Side-chain changes in a minibinder against a Rhodobacterales coiled coil domain-containing protein

Target sequence: MDKETYQKKLHAQLDQWKAEIDKLQAQSREASADMQIKYQDQIKELREKRAEMAAEYDKIEAASIEAWKDFKTGADEAWDNMSKAMKSAWGRFG

Starting binder sequence: SSKKKLKKIGKKVEKALKKNAKLKMPKQKKILALGLNMDLAILGSLLFLAKSDKERQRVLKKMEEAVANAEKKIEKQKAEEEAAAQ

The predicted pose of the binder on its target:
Amino acid sequence: MDKETYQKKLHAQLDQWKAEIDKLQAQSREASADMQIKYQDQIKELREKRAEMAAEYDKIEAASIEAWKDFKTGADEAWDNMSKAMKSAWGRFG
Amino acid sequence: SSKKKLKKIGKKVEKALKKNAKLKMPKQKKILALGLNMDLAILGSLLFLAKSDKERQRVLKKMEEAVANAEKKIEKQKAEEEAAAQ
Repeated sequence: MDKETYQKKLHAQLDQWKAEIDKLQAQSREASADMQIKYQDQIKELREKRAEMAAEYDKIEAASIEAWKDFKTGADEAWDNMSKAMKSAWGRFG
Repeated sequence: SSKKKLKKIGKKVEKALKKNAKLKMPKQKKILALGLNMDLAILGSLLFLAKSDKERQRVLKKMEEAVANAEKKIEKQKAEEEAAAQ
């Protein structure tokens, strides 16, 4: 996978995470007062993680194409394994 | 090697997400899975940016810690669900 394609996937991932977090926040309004406090703390943590990834996206844009090629193969294999596990979990949420 | 460590971490992620899928609260399942996914995406980006083997090993150790932390959160949620059922 080349650098430009990886950057596009990361950008799409940030958009997808925002949509999921917004959905969780809307759904939390139907919960009890105690659960709303728990959900707000969890949602805040997720938004902070998304912000951290947005900052890393800028660093990836600055990285050289040769540094990318040297590590990409190992990262792709691990990412493929993680993606398979996450697809299974997401399918169960259905 | 880094490839072997990444494969081992991936298997631990799969195991953790299988445990997460057995949780009964749908919103908690989504939140915990999403948090782990986000942690691993961030750490994967740091592996891309690493410029030395020492830094790569540090990031791989952090990935192992992220999976362990997710397992801890999943076990905590499981215990809360069991207590609520009594």

All structures and outcomes described here were predicted by computation, and none was measured in an experiment.

1. Lysine in place of Glu14, in the binder's first helix, left predicted binding about the same. The glutamate had only grazed target Ala85, and the lysine found no lasting partner. So little contact may explain why reversing the charge was tolerated. The starting design remained the best design so far.

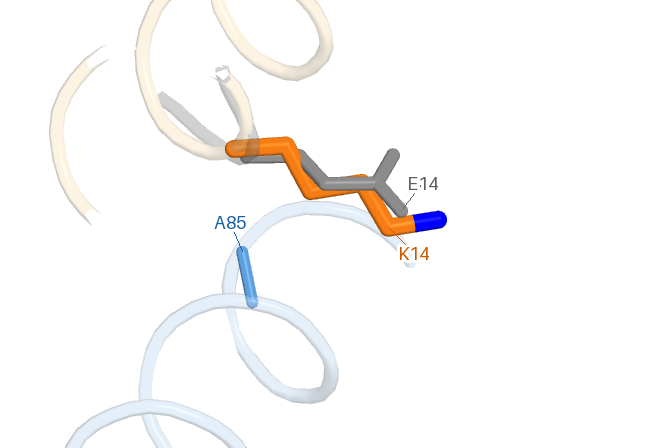
Lysine in place of binder Glu14 near target Ala85, with the old side chain in gray, the new one in orange and the target in blue. Only one of the repeated predictions is pictured each time, with dashes for its possible hydrogen bonds; the text counts only contacts that most of the models share.

2. The mutant with arginine in place of Lys7, also in the first helix, was predicted to bind about as well as the starting design. The lysine had made no consistent contact, and the arginine kept its positive charge while merely brushing target Asn81. The mutation was not retained.

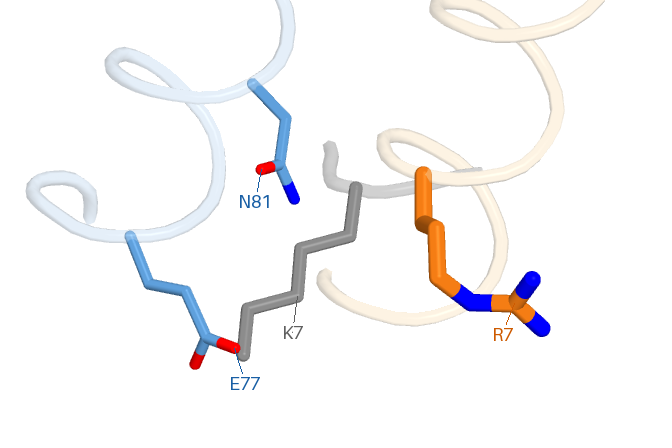
Arginine in place of binder Lys7, with target Glu77 and Asn81.

3. Isoleucine in place of Ala41, in the second helix, registered as making little difference to predicted affinity. The alanine had rested against target Trp17 and Trp79. The larger, branched side chain kept Trp17 and reached target Gln13 and Met53 but lost Trp79, an apparently even trade. Alanine stayed.

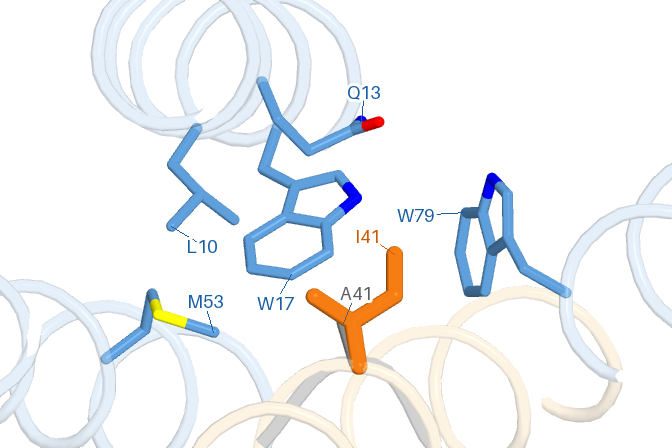
Isoleucine in place of binder Ala41, among target Gln13, Trp17, Met53 and Trp79.

4. For proline in place of Asn37, the computed verdict was weaker binding. The asparagine had lain against target Met86, whereas the mutant could not be placed reliably on the target. Proline lacks the backbone hydrogen needed for helical hydrogen bonding, so it may have disrupted the second helix. It was discarded.

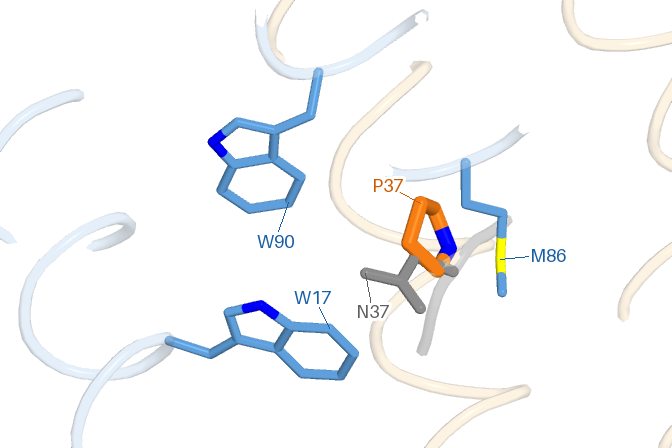
Proline in place of binder Asn37, with target Trp17, Met86 and Trp90.

5. Tyrosine in place of Ile9 left the binder far weaker in the prediction and was dropped. This first-helix isoleucine had made only glancing contact with target Met82, and the mutant's binding geometry was uncertain, so contacts did not explain the large loss. Possibly the bulky ring fitted poorly among the binder's own helices.

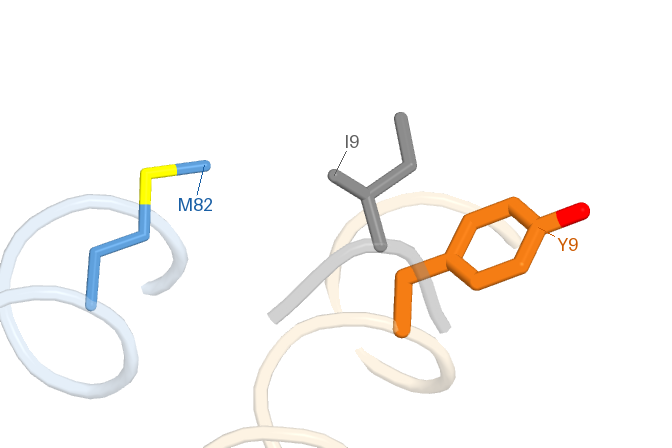
Tyrosine in place of binder Ile9 near target Met82, with the mutant overlaid on the earlier design's pose.

6. With methionine in place of Gln77, in the third helix, the mutant was modelled as a poorer binder. The glutamine had formed a hydrogen bond with target Lys38, a role that methionine's largely nonpolar side chain fills badly. Without a dependable model of the new complex, that explanation remained tentative. Glutamine was kept.

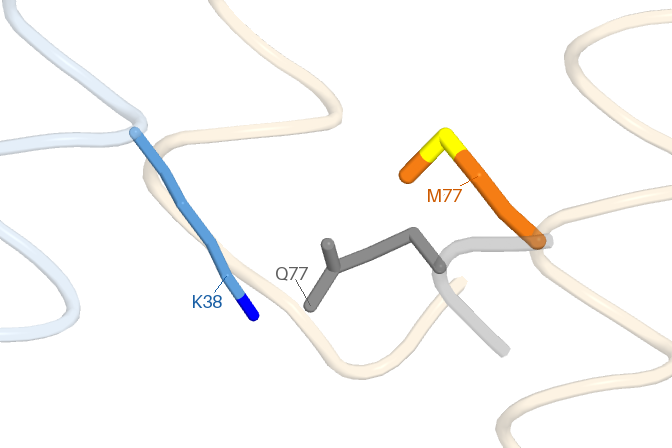
Methionine in place of binder Gln77, beside target Lys38.

7. Phenylalanine in place of Leu47, in the second helix, signalled no real change in expected affinity. Unlike the leucine, the ring settled against target Phe71, but binder Leu17 lost target Met86 and binder Ala41 lost target Trp79. The gain and losses may have cancelled, and the starting design stood.

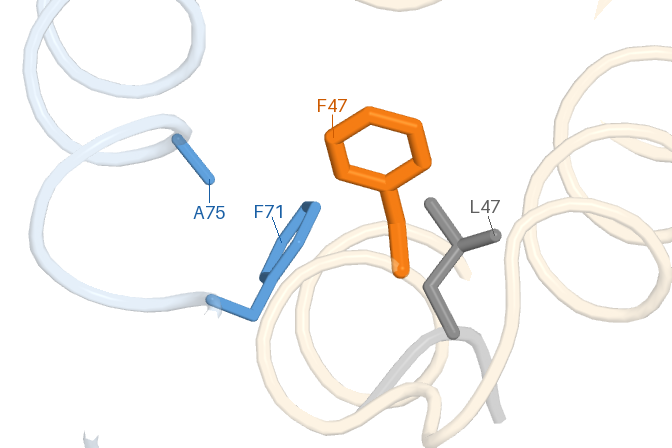
Phenylalanine in place of binder Leu47, with target Phe71 and Ala75.

8. Histidine in place of Gln28, early in the second helix, was predicted to destabilize binding. The glutamine had made a hydrogen bond to target Gln42, while the mutant yielded no trustworthy arrangement on the target. A rigid ring may have suited this spot less well than a flexible chain. The mutation was set aside.

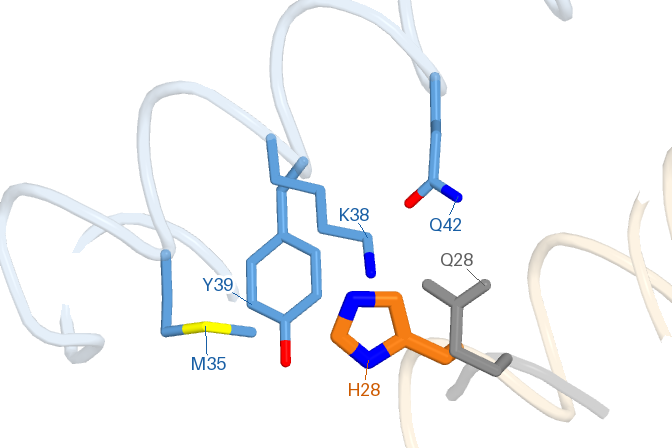
Histidine in place of binder Gln28, with target Met35, Lys38, Tyr39 and Gln42.

9. Glutamine in place of Asn37 made the design a stronger predicted binder. The asparagine had touched only target Met86. Longer by one methylene group, the glutamine kept that contact and both packed against and hydrogen-bonded to target Trp17 and Trp90, suggesting that the extra reach helped. Among other shifts, binder Ala21 met target Phe93. This mutant became the best design so far.

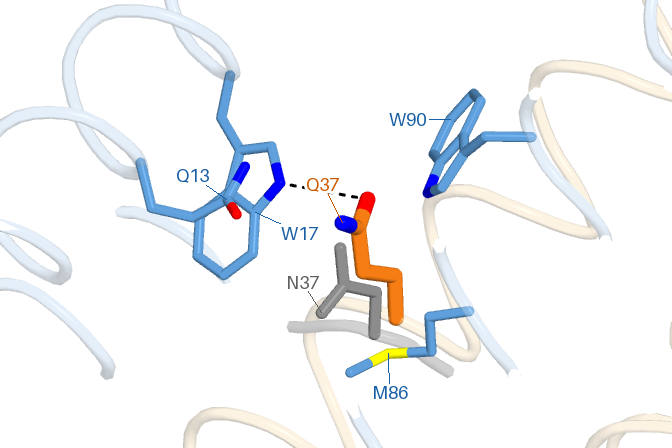
Glutamine in place of binder Asn37, among target Gln13, Trp17, Met86 and Trp90.

10. The mutant with isoleucine in place of Lys27, near the start of the second helix, behaved as an improved binder in the modelling. Both side chains lay against target Gln27 and Tyr39, but isoleucine could plausibly cover the aromatic ring without shielding a charge from water. Neighboring binder Gln28 also gained contact with Tyr39 and a hydrogen bond to target Lys38, although binder Lys30 lost its salt bridge to target Glu20. The mutation was carried forward with Gln37.

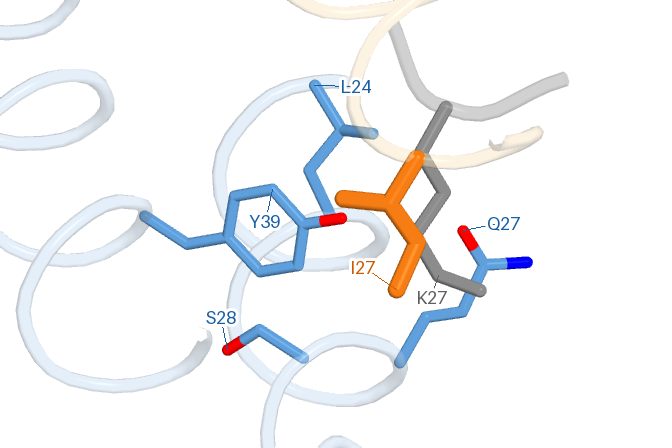
Isoleucine in place of binder Lys27, with target Leu24, Gln27, Ser28 and Tyr39.

11. Proline in place of Ile27, together with valine in place of Phe48, pointed to a loss of predicted affinity. The proline kept target Tyr39 but lost target Gln27. At the other end of the second helix, the phenylalanine had touched target Tyr6, Trp68 and Phe71, whereas the smaller valine met Phe71 and Ala75. Reduced packing at either end could have been responsible, and neither mutation was kept.

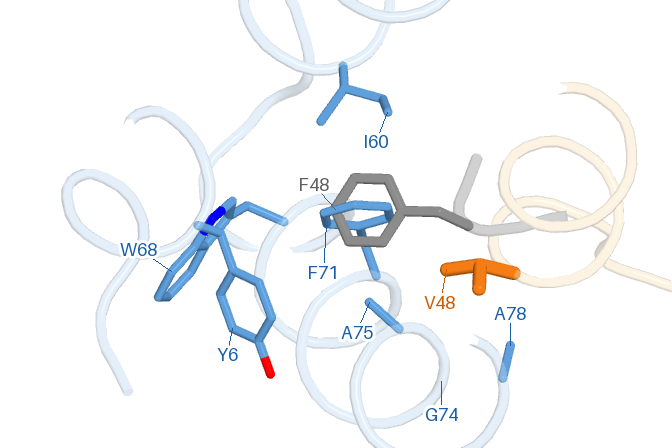
Valine in place of binder Phe48, with target Tyr6, Trp68, Phe71 and Ala75.

12. For lysine in place of both Leu46 and Phe48, the computed verdict was stronger binding. Binder Lys46 kept the leucine's contact with target Glu56 and added a salt bridge to it, despite the like charge of target Lys59 nearby. Binder Lys48 retained target Tyr6 and exchanged Trp68 and Phe71 for salt bridges to target Asp76 and Asp80. Positive charge probably suited these acidic neighbors, though neither mutation was tested alone. Both entered the best design so far.

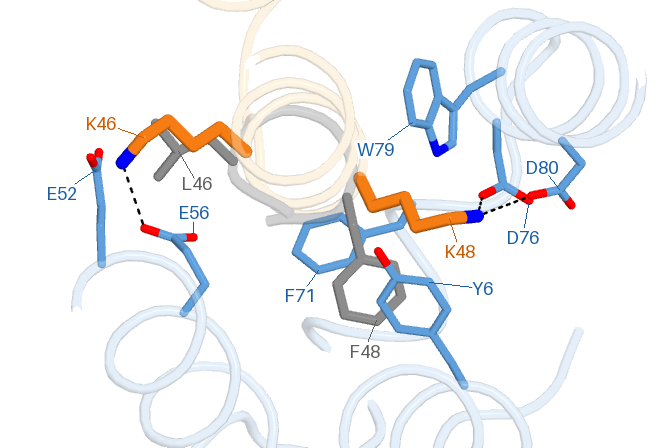
Lysines in place of binder Leu46 and Phe48, with target Tyr6, Glu56, Asp76 and Asp80.

13. Lysine in place of Ala50 left an equally good predicted binder. In the loop after the second helix, neither residue held a contact with the target, which probably left the added charge without a partner. New contacts elsewhere, including binder Lys51 against target Ala67, brought no evident benefit, and alanine stayed.

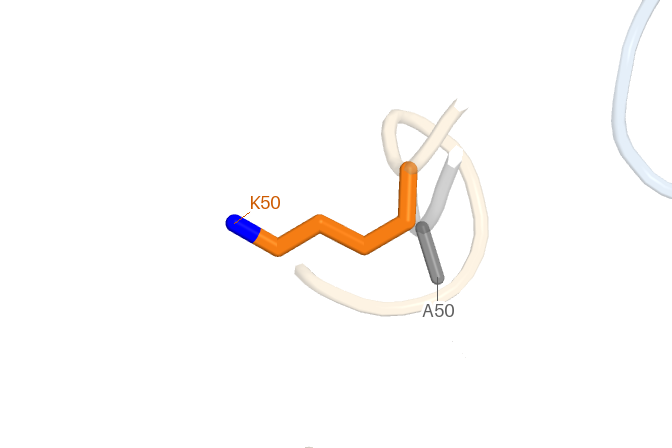
Lysine in place of binder Ala50, with no target residue near enough to be drawn.

14. The mutant with phenylalanine in place of Leu6 and glycine in place of Met38 was modelled as a compromised binder. In the first helix, the phenylalanine kept target Ala78, Trp79 and Met82 but lost Ala75. In the second, the methionine had spanned target Trp17, Leu46, Lys49 and Arg50, while glycine scarcely reached Trp17 and Met53. Replacing a large side chain with a poor helix former was a plausible cause, but the two effects were not separated. Both mutations were dropped.

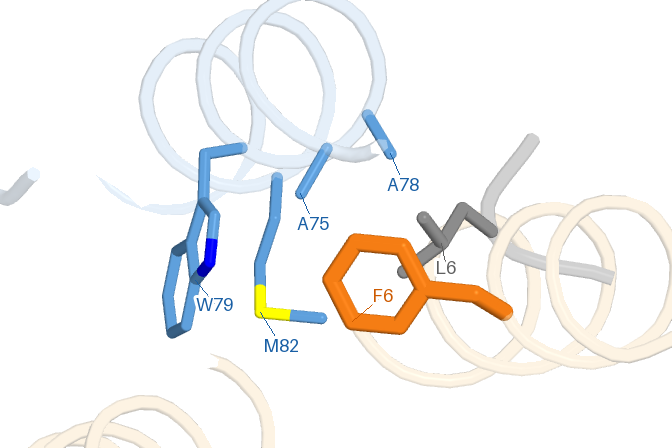
Phenylalanine in place of binder Leu6, with target Ala75, Ala78, Trp79 and Met82.

15. Leucine in place of Gln28 registered as roughly neutral for expected affinity and was not adopted. It stayed against target Tyr39 while giving up hydrogen bonds to target Lys38 and Gln42. Those bonds therefore seemed dispensable in this design, and histidine's earlier setback may have reflected its shape or the different surrounding sequence.

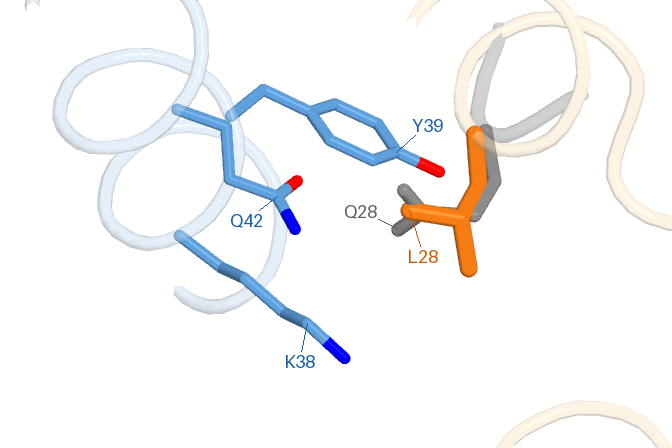
Leucine in place of binder Gln28, with target Lys38, Tyr39 and Gln42.

16. Isoleucine in place of Lys3, early in the first helix, was computed to be neutral for binding. Its contact moved from target Ala78 to Gly74, about one helical turn away. The lysine had formed no salt bridge with the target in the best design so far, so removing its charge probably cost little. Lysine was retained.

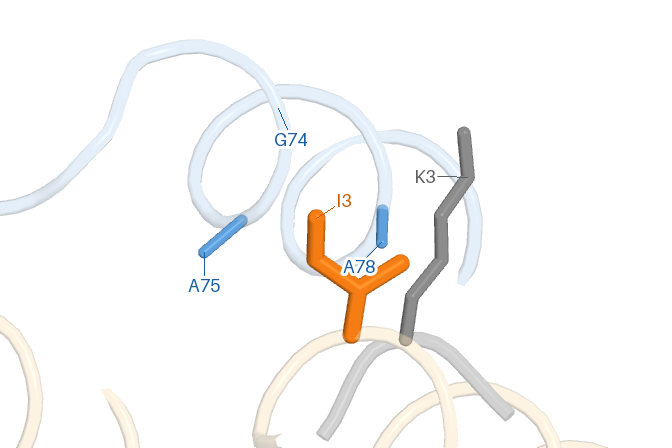
Isoleucine in place of binder Lys3, with target Gly74, Ala75 and Ala78.

17. Histidine in place of Lys48 left predicted binding about as strong as before. The salt bridges to target Asp76 and Asp80 disappeared, but the histidine packed against target Tyr6 and Trp68 and formed hydrogen bonds with the backbone of target Lys69. One set of interactions apparently substituted for the other. Lysine remained.

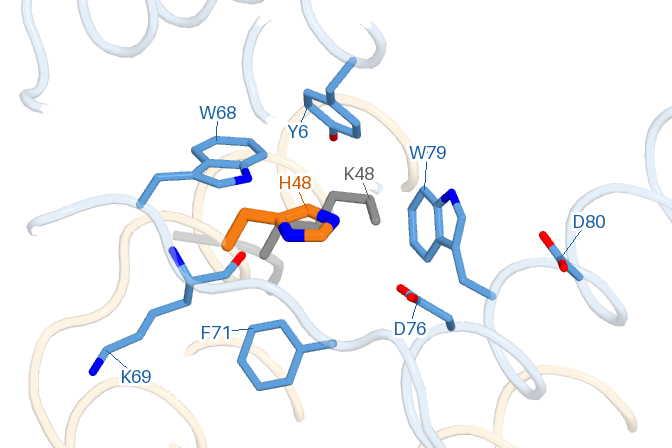
Histidine in place of binder Lys48, with target Tyr6, Trp68, Lys69, Asp76 and Asp80.

18. With methionine in place of Gln37, the mutant was predicted to bind on a par with the best design so far. In that design, the glutamine hydrogen-bonded to target Trp17 and leaned on target Trp90. Methionine lost the bond but packed against target Met86 and Trp90, suggesting that length mattered more here than the amide group. Glutamine was kept.

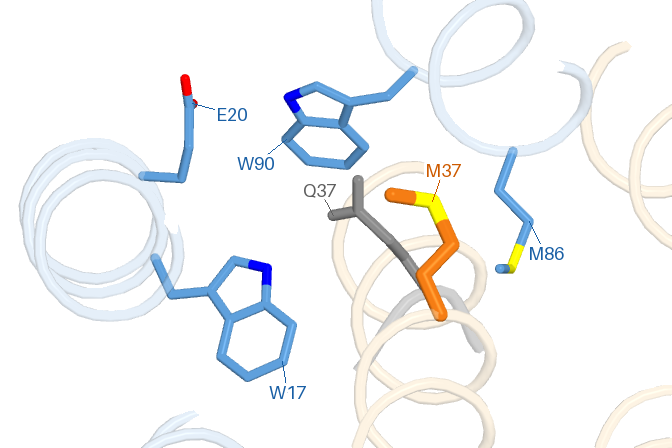
Methionine in place of binder Gln37, with target Trp17, Glu20, Met86 and Trp90.

The best design overall was mutant 12, which was predicted to bind far better than the starting design and had a confidently modelled interface. It carried isoleucine in place of Lys27, glutamine in place of Asn37, and lysine in place of both Leu46 and Phe48.

Final binder sequence: SSKKKLKKIGKKVEKALKKNAKLKMPIQKKILALGLQMDLAILGSKLKLAKSDKERQRVLKKMEEAVANAEKKIEKQKAEEEAAAQ

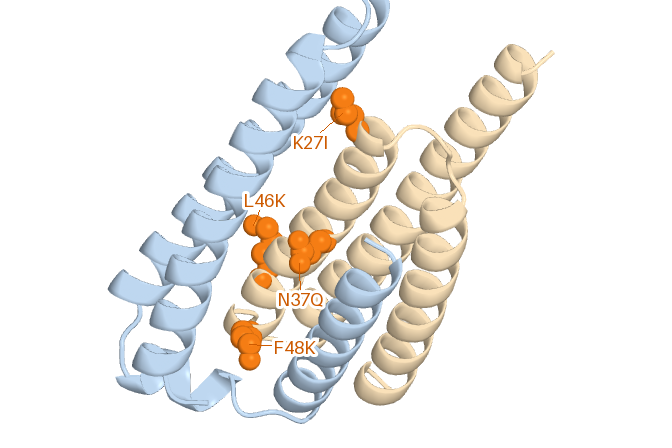
The whole final complex, with the target in pale blue, the binder in pale orange and the side chains that differ from the start as orange spheres.

Against this target, the predictions favored a binder whose second helix carried most of the interface. At one end, they preferred nonpolar isoleucine at binder position 27, against target Tyr39. In the middle, they favored a long, flexible side chain at position 37, either glutamine or methionine, against target Trp90, with binder Ile31, Leu34, Met38 and Ile42 supplying further packing. At the far end, they favored lysines together at positions 46 and 48, facing target Glu56, Asp76 and Asp80, although histidine served about equally at 48. The other helices added nonpolar packing through binder Leu6 and polar links from binder Gln77 and Glu80 to target Lys38.

The predictions disfavored tyrosine at binder position 9 most strongly, and also proline at 37, histidine at 28 and methionine at 77. Proline at 27 with valine at 48, and phenylalanine at 6 with glycine at 38, were disfavored as pairs. Added positive charge brought no predicted gain at positions 14 and 50, where it had no target partner, and was favored where it met the target's acidic side chains.